# Design review: a nanobody against DOPA 4,5-dioxygenase

The starting design is a 125-residue nanobody that sits against DOPA 4,5-dioxygenase using all three CDR loops and part of its framework. All structures and binding outcomes here come from computation rather than experiment.

Target sequence: MTGFDEIAIQGFHAHVYYDAATLEQARALCEEAARRFPLQMGRMHQKPVGPHPDWSCQLAFAPEVFADLVPWLALHRGGLVVFIHPQTGDELVDHRDRAIWMGAVRPLDLTCLM

Starting nanobody: QVQLVESGGGLVQAGGSLRLSCAASGSTSDISHMGWYRQAPGKQRELVAAISVEGWTFYADSVKGRFTISRGNAKNTVYLQMNSLSVEDTAVYYCAALLFLTDDDTGDVFIIIYWGQGTQVTVSS

The predicted pose of the binder on its target:
Amino acid sequence: MTGFDEIAIQGFHAHVYYDAATLEQARALCEEAARRFPLQMGRMHQKPVGPHPDWSCQLAFAPEVFADLVPWLALHRGGLVVFIHPQTGDELVDHRDRAIWMGAVRPLDLTCLM
Amino acid sequence: QVQLVESGGGLVQAGGSLRLSCAASGSTSDISHMGWYRQAPGKQRELVAAISVEGWTFYADSVKGRFTISRGNAKNTVYLQMNSLSVEDTAVYYCAALLFLTDDDTGDVFIIIYWGQGTQVTVSS
């Protein structure tokens, strides 16, 4: 019995968190990421959506971009919190058990994923 | 479905050049990026170069200045010009087409990646 079964990762999301005071900082970060890396920038939400406790913008990217994008985010996020998770087809587990946090851990509302 | 047909790989001496091409067919209107990834024996597949439908180009640091990605007259064809090749460039090169689909209700973005069959590039010293 192994406990390290292979699970396919189809992609990743990085959620850049912000509020009204940091919205333009977050916009600049996300737009620059989209210019530098082959990713899709989502909407700049101005309310909590889904499981997210803050305002956020989603960056969606292929697994092969991870090693380039994630260090770049670590270097340039400033004080912004970034929440990263894989997409495996199990959204609850991906958010609950496979989270990567930069800056701080924020409380997710997982009930919308059940 | 999207089908990708690659050509242009082969054997070349160090310092030489190769040009890869990739043509996409099928349901191509939603392709957001096309590009090239490579995998050397025992290594993970890595991004080499990509180009968006808007014309933005993306390169791995290891190939900047030596490789150039471009789009053909038909928007569904991309080329990779590889100059100053070294043995470290030896790999299977895969064409890829990336589709990012947004769920209108949730705003979530889903990724679909179509891969070519791969073409071997071998650089001899």
């Amino acid at each position: 019995m192994t406990g390290f079964d292979e699970i396919a990762i189809q992609g990743f999301h990085a959620h850049v968190y912000y509020d009204a005071a940091t919205l333009e900082q977050a916009r600049a970060l996300c737009e620059e990421a989209a210019r530098r890396f082959p990713l899709q920038m989502g909407r700049m939400h101005q309310k909590p959506v889904g499981p997210h406790p803050d305002w956020s913008c989603q960056l969606a990217f292929a697994p092969e971009v991870f090693a380039d994008l994630v260090p770049w985010l670590a270097l340039h996020r400033g004080g912004l919190v970034v929440f990263i998770h894989p997409q495996t087809g199990d959204e609850l587990v991906d958010h609950r058990d496979r989270a990567i946090w930069m800056g701080a851990v924020r409380p997710l509302d997982l009930t919308c994923l059940m | 479905q999207v089908q990708l047909v690659e050509s242009g790989g082969g054997l070349v001496q160090a310092g030489g050049s190769l040009r890869l091409s990739c043509a996409a067919s099928g349901s191509t209107s939603d392709i957001s990026h096309m590009g090239w990834y490579r995998q050397a024996p025992g290594k993970q597949r890595e991004l080499v170069a990509a180009i968006s439908v808007e014309g933005w180009t993306f390169y791995a640091d290891s190939v900047k200045g030596r490789f150039t990605i471009s789009r053909g007259n038909a928007k569904n064809t991309v080329y990779l010009q590889m100059n100053s090749l070294s043995v470290e460039d030896t790999a299977v090169y895969y064409c890829a087409a990336l589709l990012f689909l947004t769920d209108d209700d949730t705003g979530d973005v889903f990724i679909i990646i179509y891969w070519g069959q791969g073409t071997q590039v071998t650089v001899s010293s």

Numbering is sequential along each chain, not by an antibody scheme. The binder's His33, Leu47, Ala50 and Phe58 gather around target Pro38, while framework residues Tyr37, Arg45 and Trp115 meet target Glu64. In CDR3, Phe100 rests on target Leu39, Gln40 and Ala60. Binder Val109 shares the last two and makes backbone hydrogen bonds to target His13 and Gln58.

## Trial 1: Position 58

With tyrosine in place of Phe58 in CDR2, predicted binding is about the same. The ring keeps target Arg36, Phe37 and Pro38 and adds a hydrogen bond to Asp68, but leaves Arg35. Binder Arg45 also loses its packing against target Glu64, so gains and losses may cancel. The starting design remains the current lead.

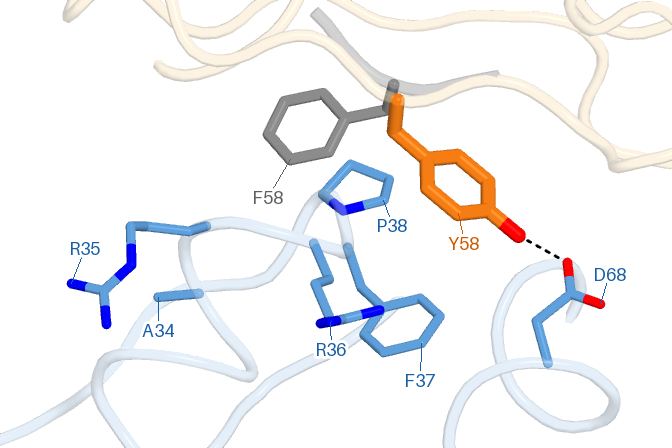
Tyrosine (orange) in place of Phe58 (gray), with target residues Ala34 to Pro38 and Asp68 in blue. Only one of the repeated predictions is pictured each time, with dashes for its possible hydrogen bonds; the text goes by what most predictions agree on, which may be fewer bonds.

## Trial 2: Position 108

Asparagine in place of Asp108 in CDR3 leaves predicted binding essentially unchanged. Aspartate hydrogen-bonds to target Gln58 but lies near the similarly charged Glu91. The neutral amide keeps that bond and adds one to target His13, while some packing is lost elsewhere. Relieving the repulsion appears to bring little overall.

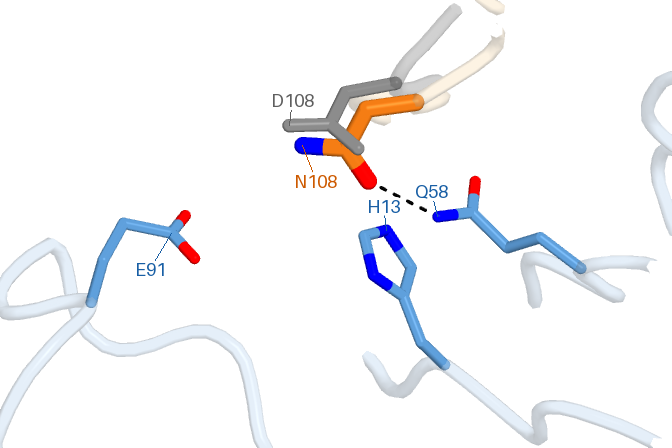
Asparagine in place of Asp108, with target His13, Gln58 and Glu91.

## Trial 3: Position 108

Glycine in place of Asp108 gives a poorer predicted binder. The variant has no reliable pose, so its contacts are unknown. Glycine removes the side chain that bonds to target Gln58 and may make this stretch of CDR3 too flexible.

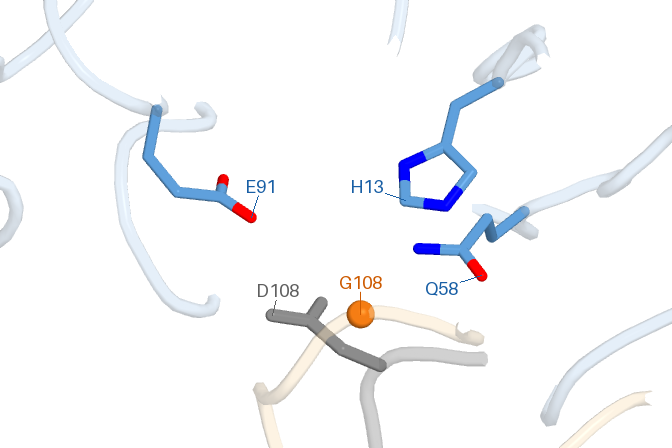
Glycine in place of Asp108, with target His13, Gln58 and Glu91.

## Trial 4: Position 108

Lysine in place of Asp108 makes little difference to predicted binding. It trades the hydrogen bond to target Gln58 for a salt bridge with Glu91, while packing against target Arg35 and Glu64 is reduced elsewhere. Those losses may offset the better charge match.

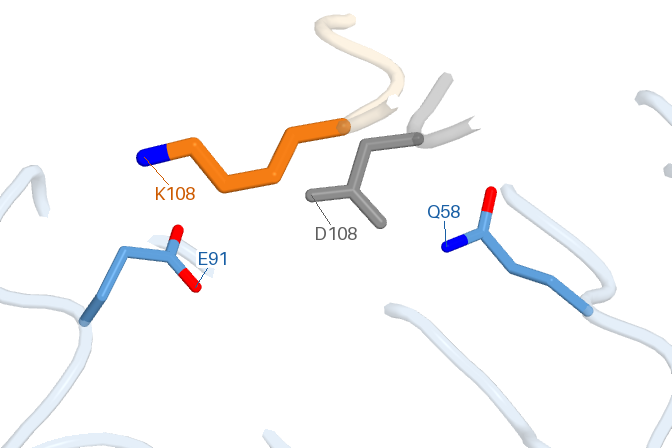
Lysine in place of Asp108, with target Gln58 and Glu91.

## Trial 5: Position 58

With threonine in place of Phe58, the modelled interface holds steady. The ring's broad contact with target Arg35 to Pro38 shrinks to packing on Pro38 and a hydrogen bond to the Arg36 backbone. An aromatic ring seems dispensable here.

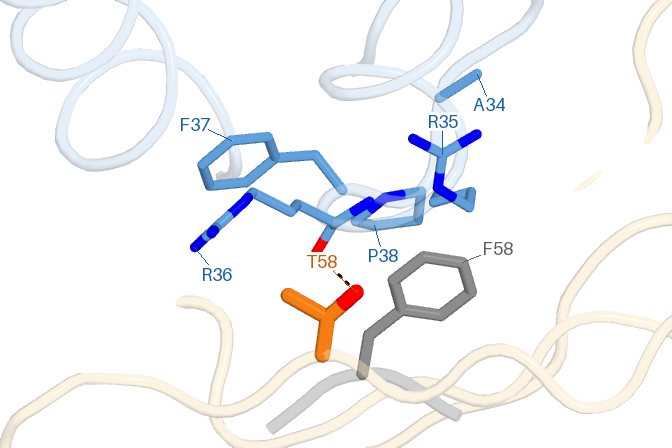
Threonine in place of Phe58, with target Ala34 to Pro38.

## Trial 6: Position 100

Predicted binding is weaker with glutamine in place of Phe100. Phenylalanine covers target Leu39, Gln40 and Ala60, whereas the variant cannot be placed with confidence. A flexible polar side chain is probably a poor match for this largely nonpolar patch.

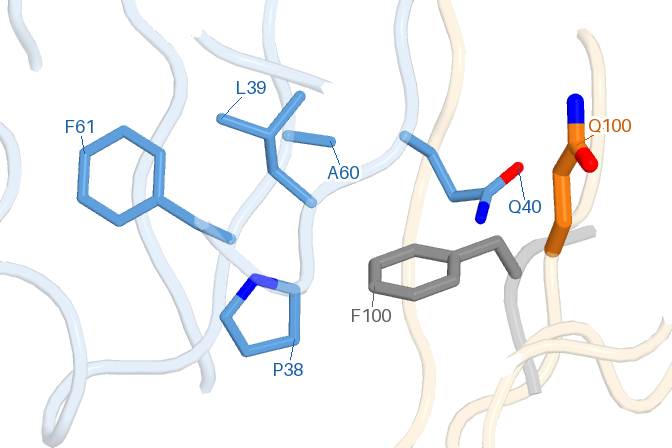
Glutamine in place of Phe100, with target Leu39, Gln40 and Ala60.

## Trial 7: Positions 50 and 109

This trial combines glycine in place of Ala50 with glutamate in place of Val109, and the modelled interface deteriorates. No dependable pose emerges. Glycine removes the methyl group against target Pro38, and glutamate brings charge where valine meets target Gln40 and Ala60. Either substitution, or both, could be responsible.

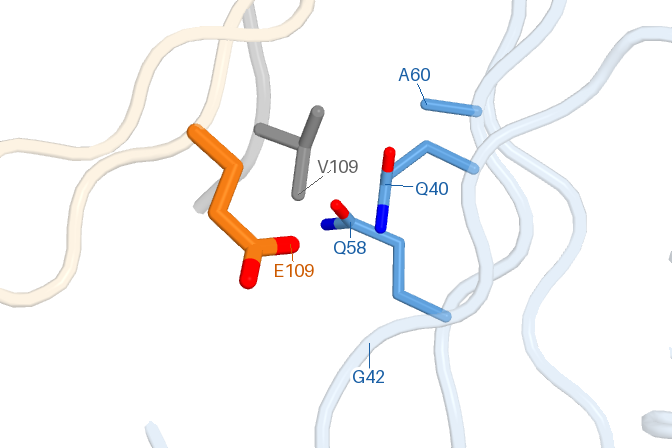
Glutamate in place of Val109, laid onto the earlier design's pose, with target Gln40, Gly42, Gln58 and Ala60.

## Trial 8: Position 106

Leucine in place of Thr106 yields a comparable predicted binder. The CDR3 threonine has no consistent target contact, and leucine only grazes target His45, Val49 and Gly50, probably burying too little surface to matter.

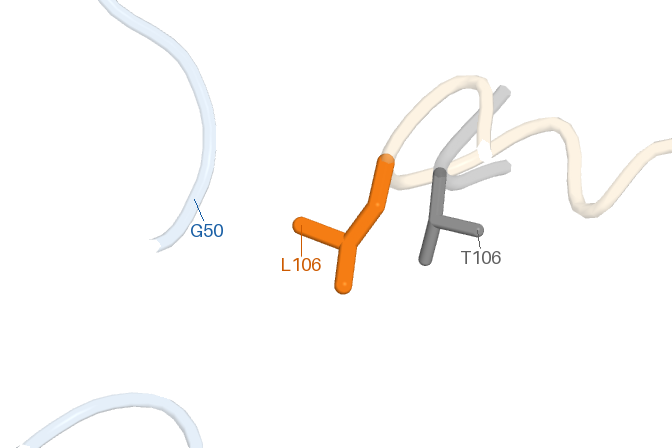
Leucine in place of Thr106, with target Gly50.

## Trial 9: Position 100

With leucine in place of Phe100, predicted binding is weaker. The pose becomes uncertain even though the side chain stays hydrophobic. This suggests that the patch at target Leu39, Gln40 and Ala60 needs the ring's size or flat shape as well.

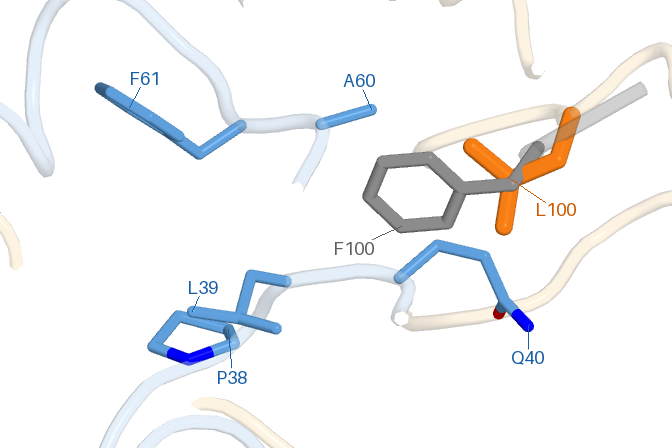
Leucine in place of Phe100, with target Leu39, Gln40 and Ala60.

## Trial 10: Position 106

Glutamine in place of Thr106 leaves predicted binding about level. Where threonine has no lasting partner, glutamine merely brushes target His45. Polar and nonpolar replacements fare alike, as expected at the edge of an interface.

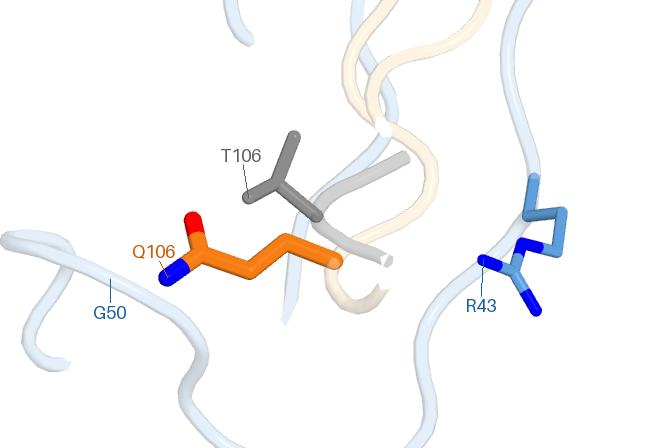
Glutamine in place of Thr106, with target Arg43 and Gly50.

## Trial 11: Positions 50 and 100

Tyrosine in place of Ala50, together with alanine in place of Phe100, makes a poorer predicted binder. Its placement is unresolved. Tyrosine may crowd target Pro38, while alanine removes the ring over target Leu39, Gln40 and Ala60. The latter fits the earlier results at position 100, but the two effects cannot be separated.

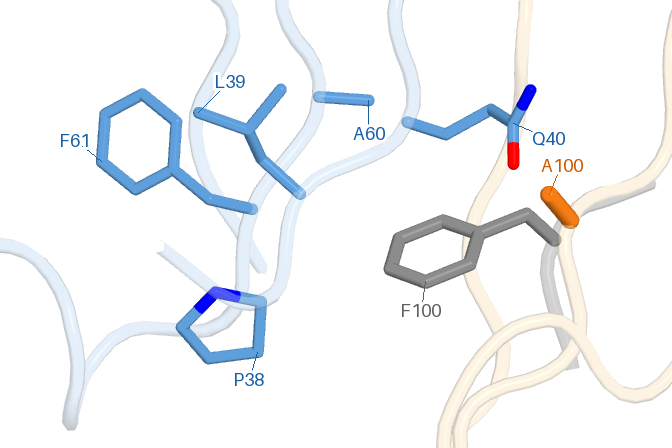
Alanine in place of Phe100, with target Leu39, Gln40 and Ala60.

## Trial 12: Position 109

With isoleucine in place of Val109, predicted binding is far stronger. The backbone bonds to target His13 and Gln58 persist, as does packing on Gln40 and Ala60, and the longer side chain now lies against Gln58 too. Binder Asp104 also gains a backbone hydrogen bond to target Arg43. The extra carbon plausibly fills spare room while preserving valine's β-branched shape. This variant becomes the current lead.

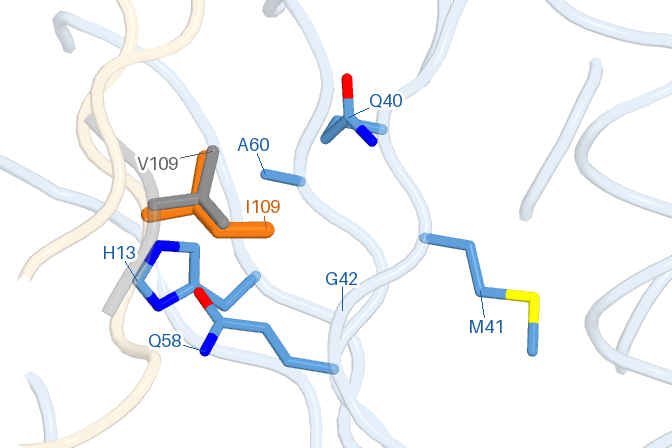
Isoleucine in place of Val109, with target His13, Gln40, Gln58 and Ala60.

## Trial 13: Position 111

The modelled interface improves with leucine in place of Ile111. In the current lead, this CDR3 isoleucine touches target Phe61 and Ala62. Leucine keeps only Ala62, while binder Phe100 picks up Phe61 and some packing disappears elsewhere. Different branching may help the loop settle, though the contacts do not clearly explain the gain. The substitution is carried forward.

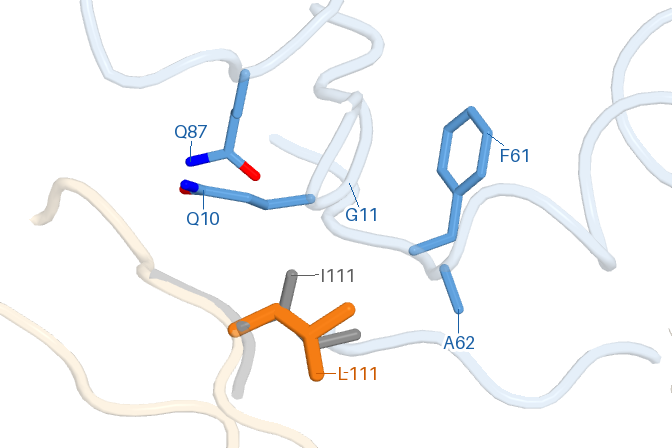
Leucine in place of Ile111, with target Gln10, Phe61, Ala62 and Gln87.

## Trial 14: Positions 33 and 56

Tyrosine in place of His33 and aspartate in place of Trp56 together leave predicted binding much the same. In CDR1, tyrosine keeps the contact with target Pro38 and adds a hydrogen bond to the Leu39 backbone. In CDR2, aspartate gives up tryptophan's packing against target Arg35. The effects may cancel, and neither substitution is kept.

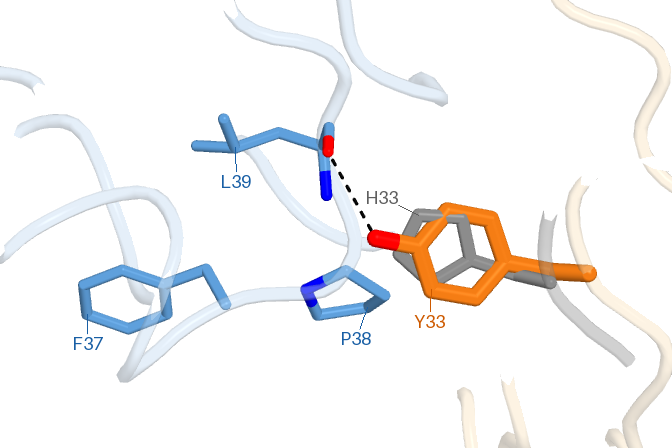
Tyrosine in place of His33, with target Phe37, Pro38 and Leu39.

## Trial 15: Position 100

Asparagine in place of Phe100 produces a far poorer predicted binder. It touches and hydrogen-bonds to target Gln40 but abandons Leu39, Ala60 and Phe61, and binder Ile109 loses its packing against target Gln58. One polar bond and scattered new contacts elsewhere apparently cannot replace the ring's coverage.

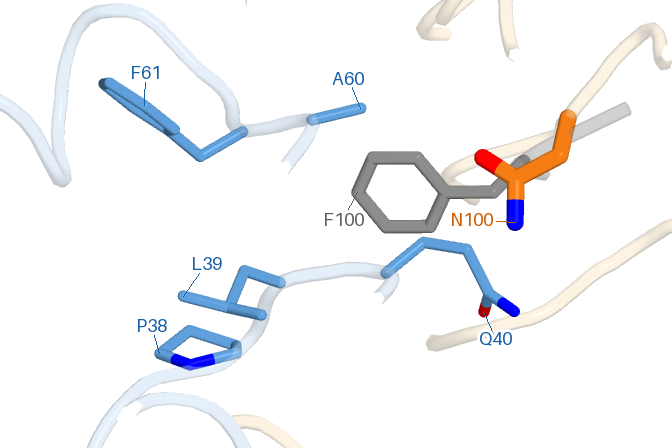
Asparagine in place of Phe100, with target Leu39, Gln40, Ala60 and Phe61.

## Trial 16: Positions 58 and 99

With tyrosine in place of Phe58 and valine in place of Leu99, predicted binding is stronger. Phenylalanine in the current lead already meets target Phe37, Pro38 and Asp68, and tyrosine adds a hydrogen bond to Asp68. Neither residue at CDR3 position 99 has a steady target partner. This trial alone cannot divide the credit, and both substitutions join the current lead.

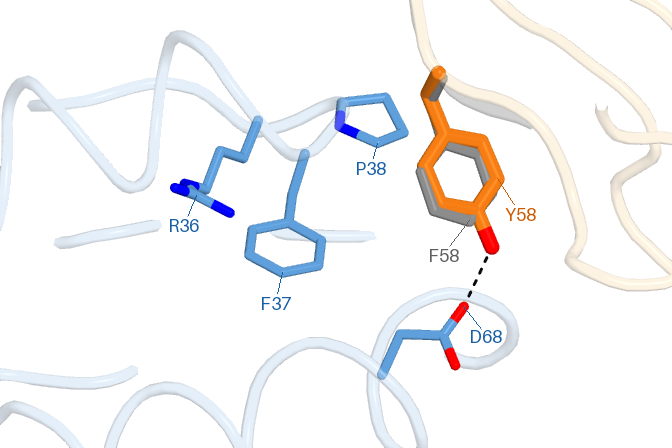
Tyrosine in place of Phe58, with target Arg36, Phe37, Pro38 and Asp68.

## Trial 17: Position 58

Phenylalanine in place of Tyr58 leaves predicted binding about the same. The hydrogen bond to target Asp68 disappears while the ring's packing remains. As in trial 1, the hydroxyl seems to add little, which points to Val99 as the likelier source of the preceding gain. Contacts do not explain that effect, though valine might influence the shape of CDR3. The current lead keeps Tyr58.

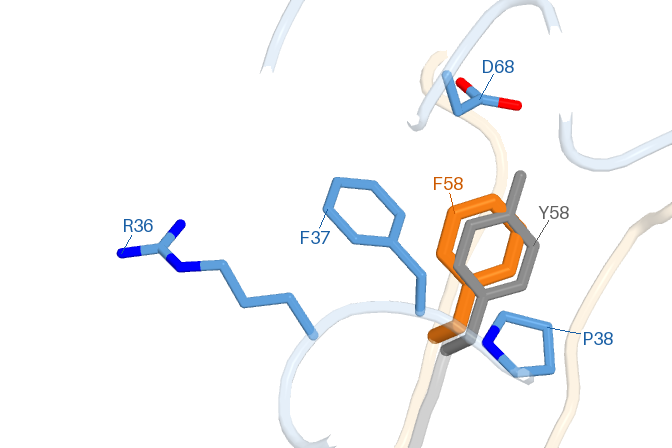
Phenylalanine in place of Tyr58, with target Arg36, Phe37, Pro38 and Asp68.

## The resulting design

The best design overall is that of trial 16, carrying Tyr58, Val99, Ile109 and Leu111. Its predicted binding is far stronger than the starting design's, and its interface is modelled with confidence.

Final nanobody: QVQLVESGGGLVQAGGSLRLSCAASGSTSDISHMGWYRQAPGKQRELVAAISVEGWTYYADSVKGRFTISRGNAKNTVYLQMNSLSVEDTAVYYCAALVFLTDDDTGDIFLIIYWGQGTQVTVSS

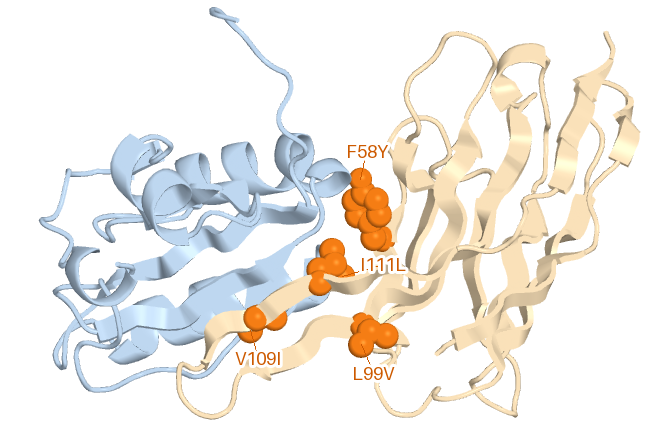
The final complex, with the target in pale blue, the binder in pale orange and side chains that differ from the start as orange spheres.

## What this target wants from a binder

The predictions favor closely fitted hydrophobic side chains in CDR3, with binder positions 100 and 109 carrying the interface. They favor phenylalanine at 100, covering target Leu39, Gln40 and Ala60, and isoleucine at 109, lying against target Gln40, Gln58 and Ala60 while its backbone bonds to His13, Gln58 and Gln87. Leucine is preferred at binder position 111, beside target Ala62, and valine at 99 probably helps indirectly.

Other binder positions are more permissive. Position 58 accepts phenylalanine, tyrosine or threonine against target Pro38, position 108 accepts aspartate, asparagine or lysine, and position 106 shows no preference among the residues tried. Added hydrogen bonds or salt bridges do not reliably strengthen predicted binding.

The predictions argue against smaller or polar replacements for Phe100 and against glycine at 108. Glutamate at 109 and glycine or tyrosine at 50 also warrant caution, although each appears only in a paired substitution.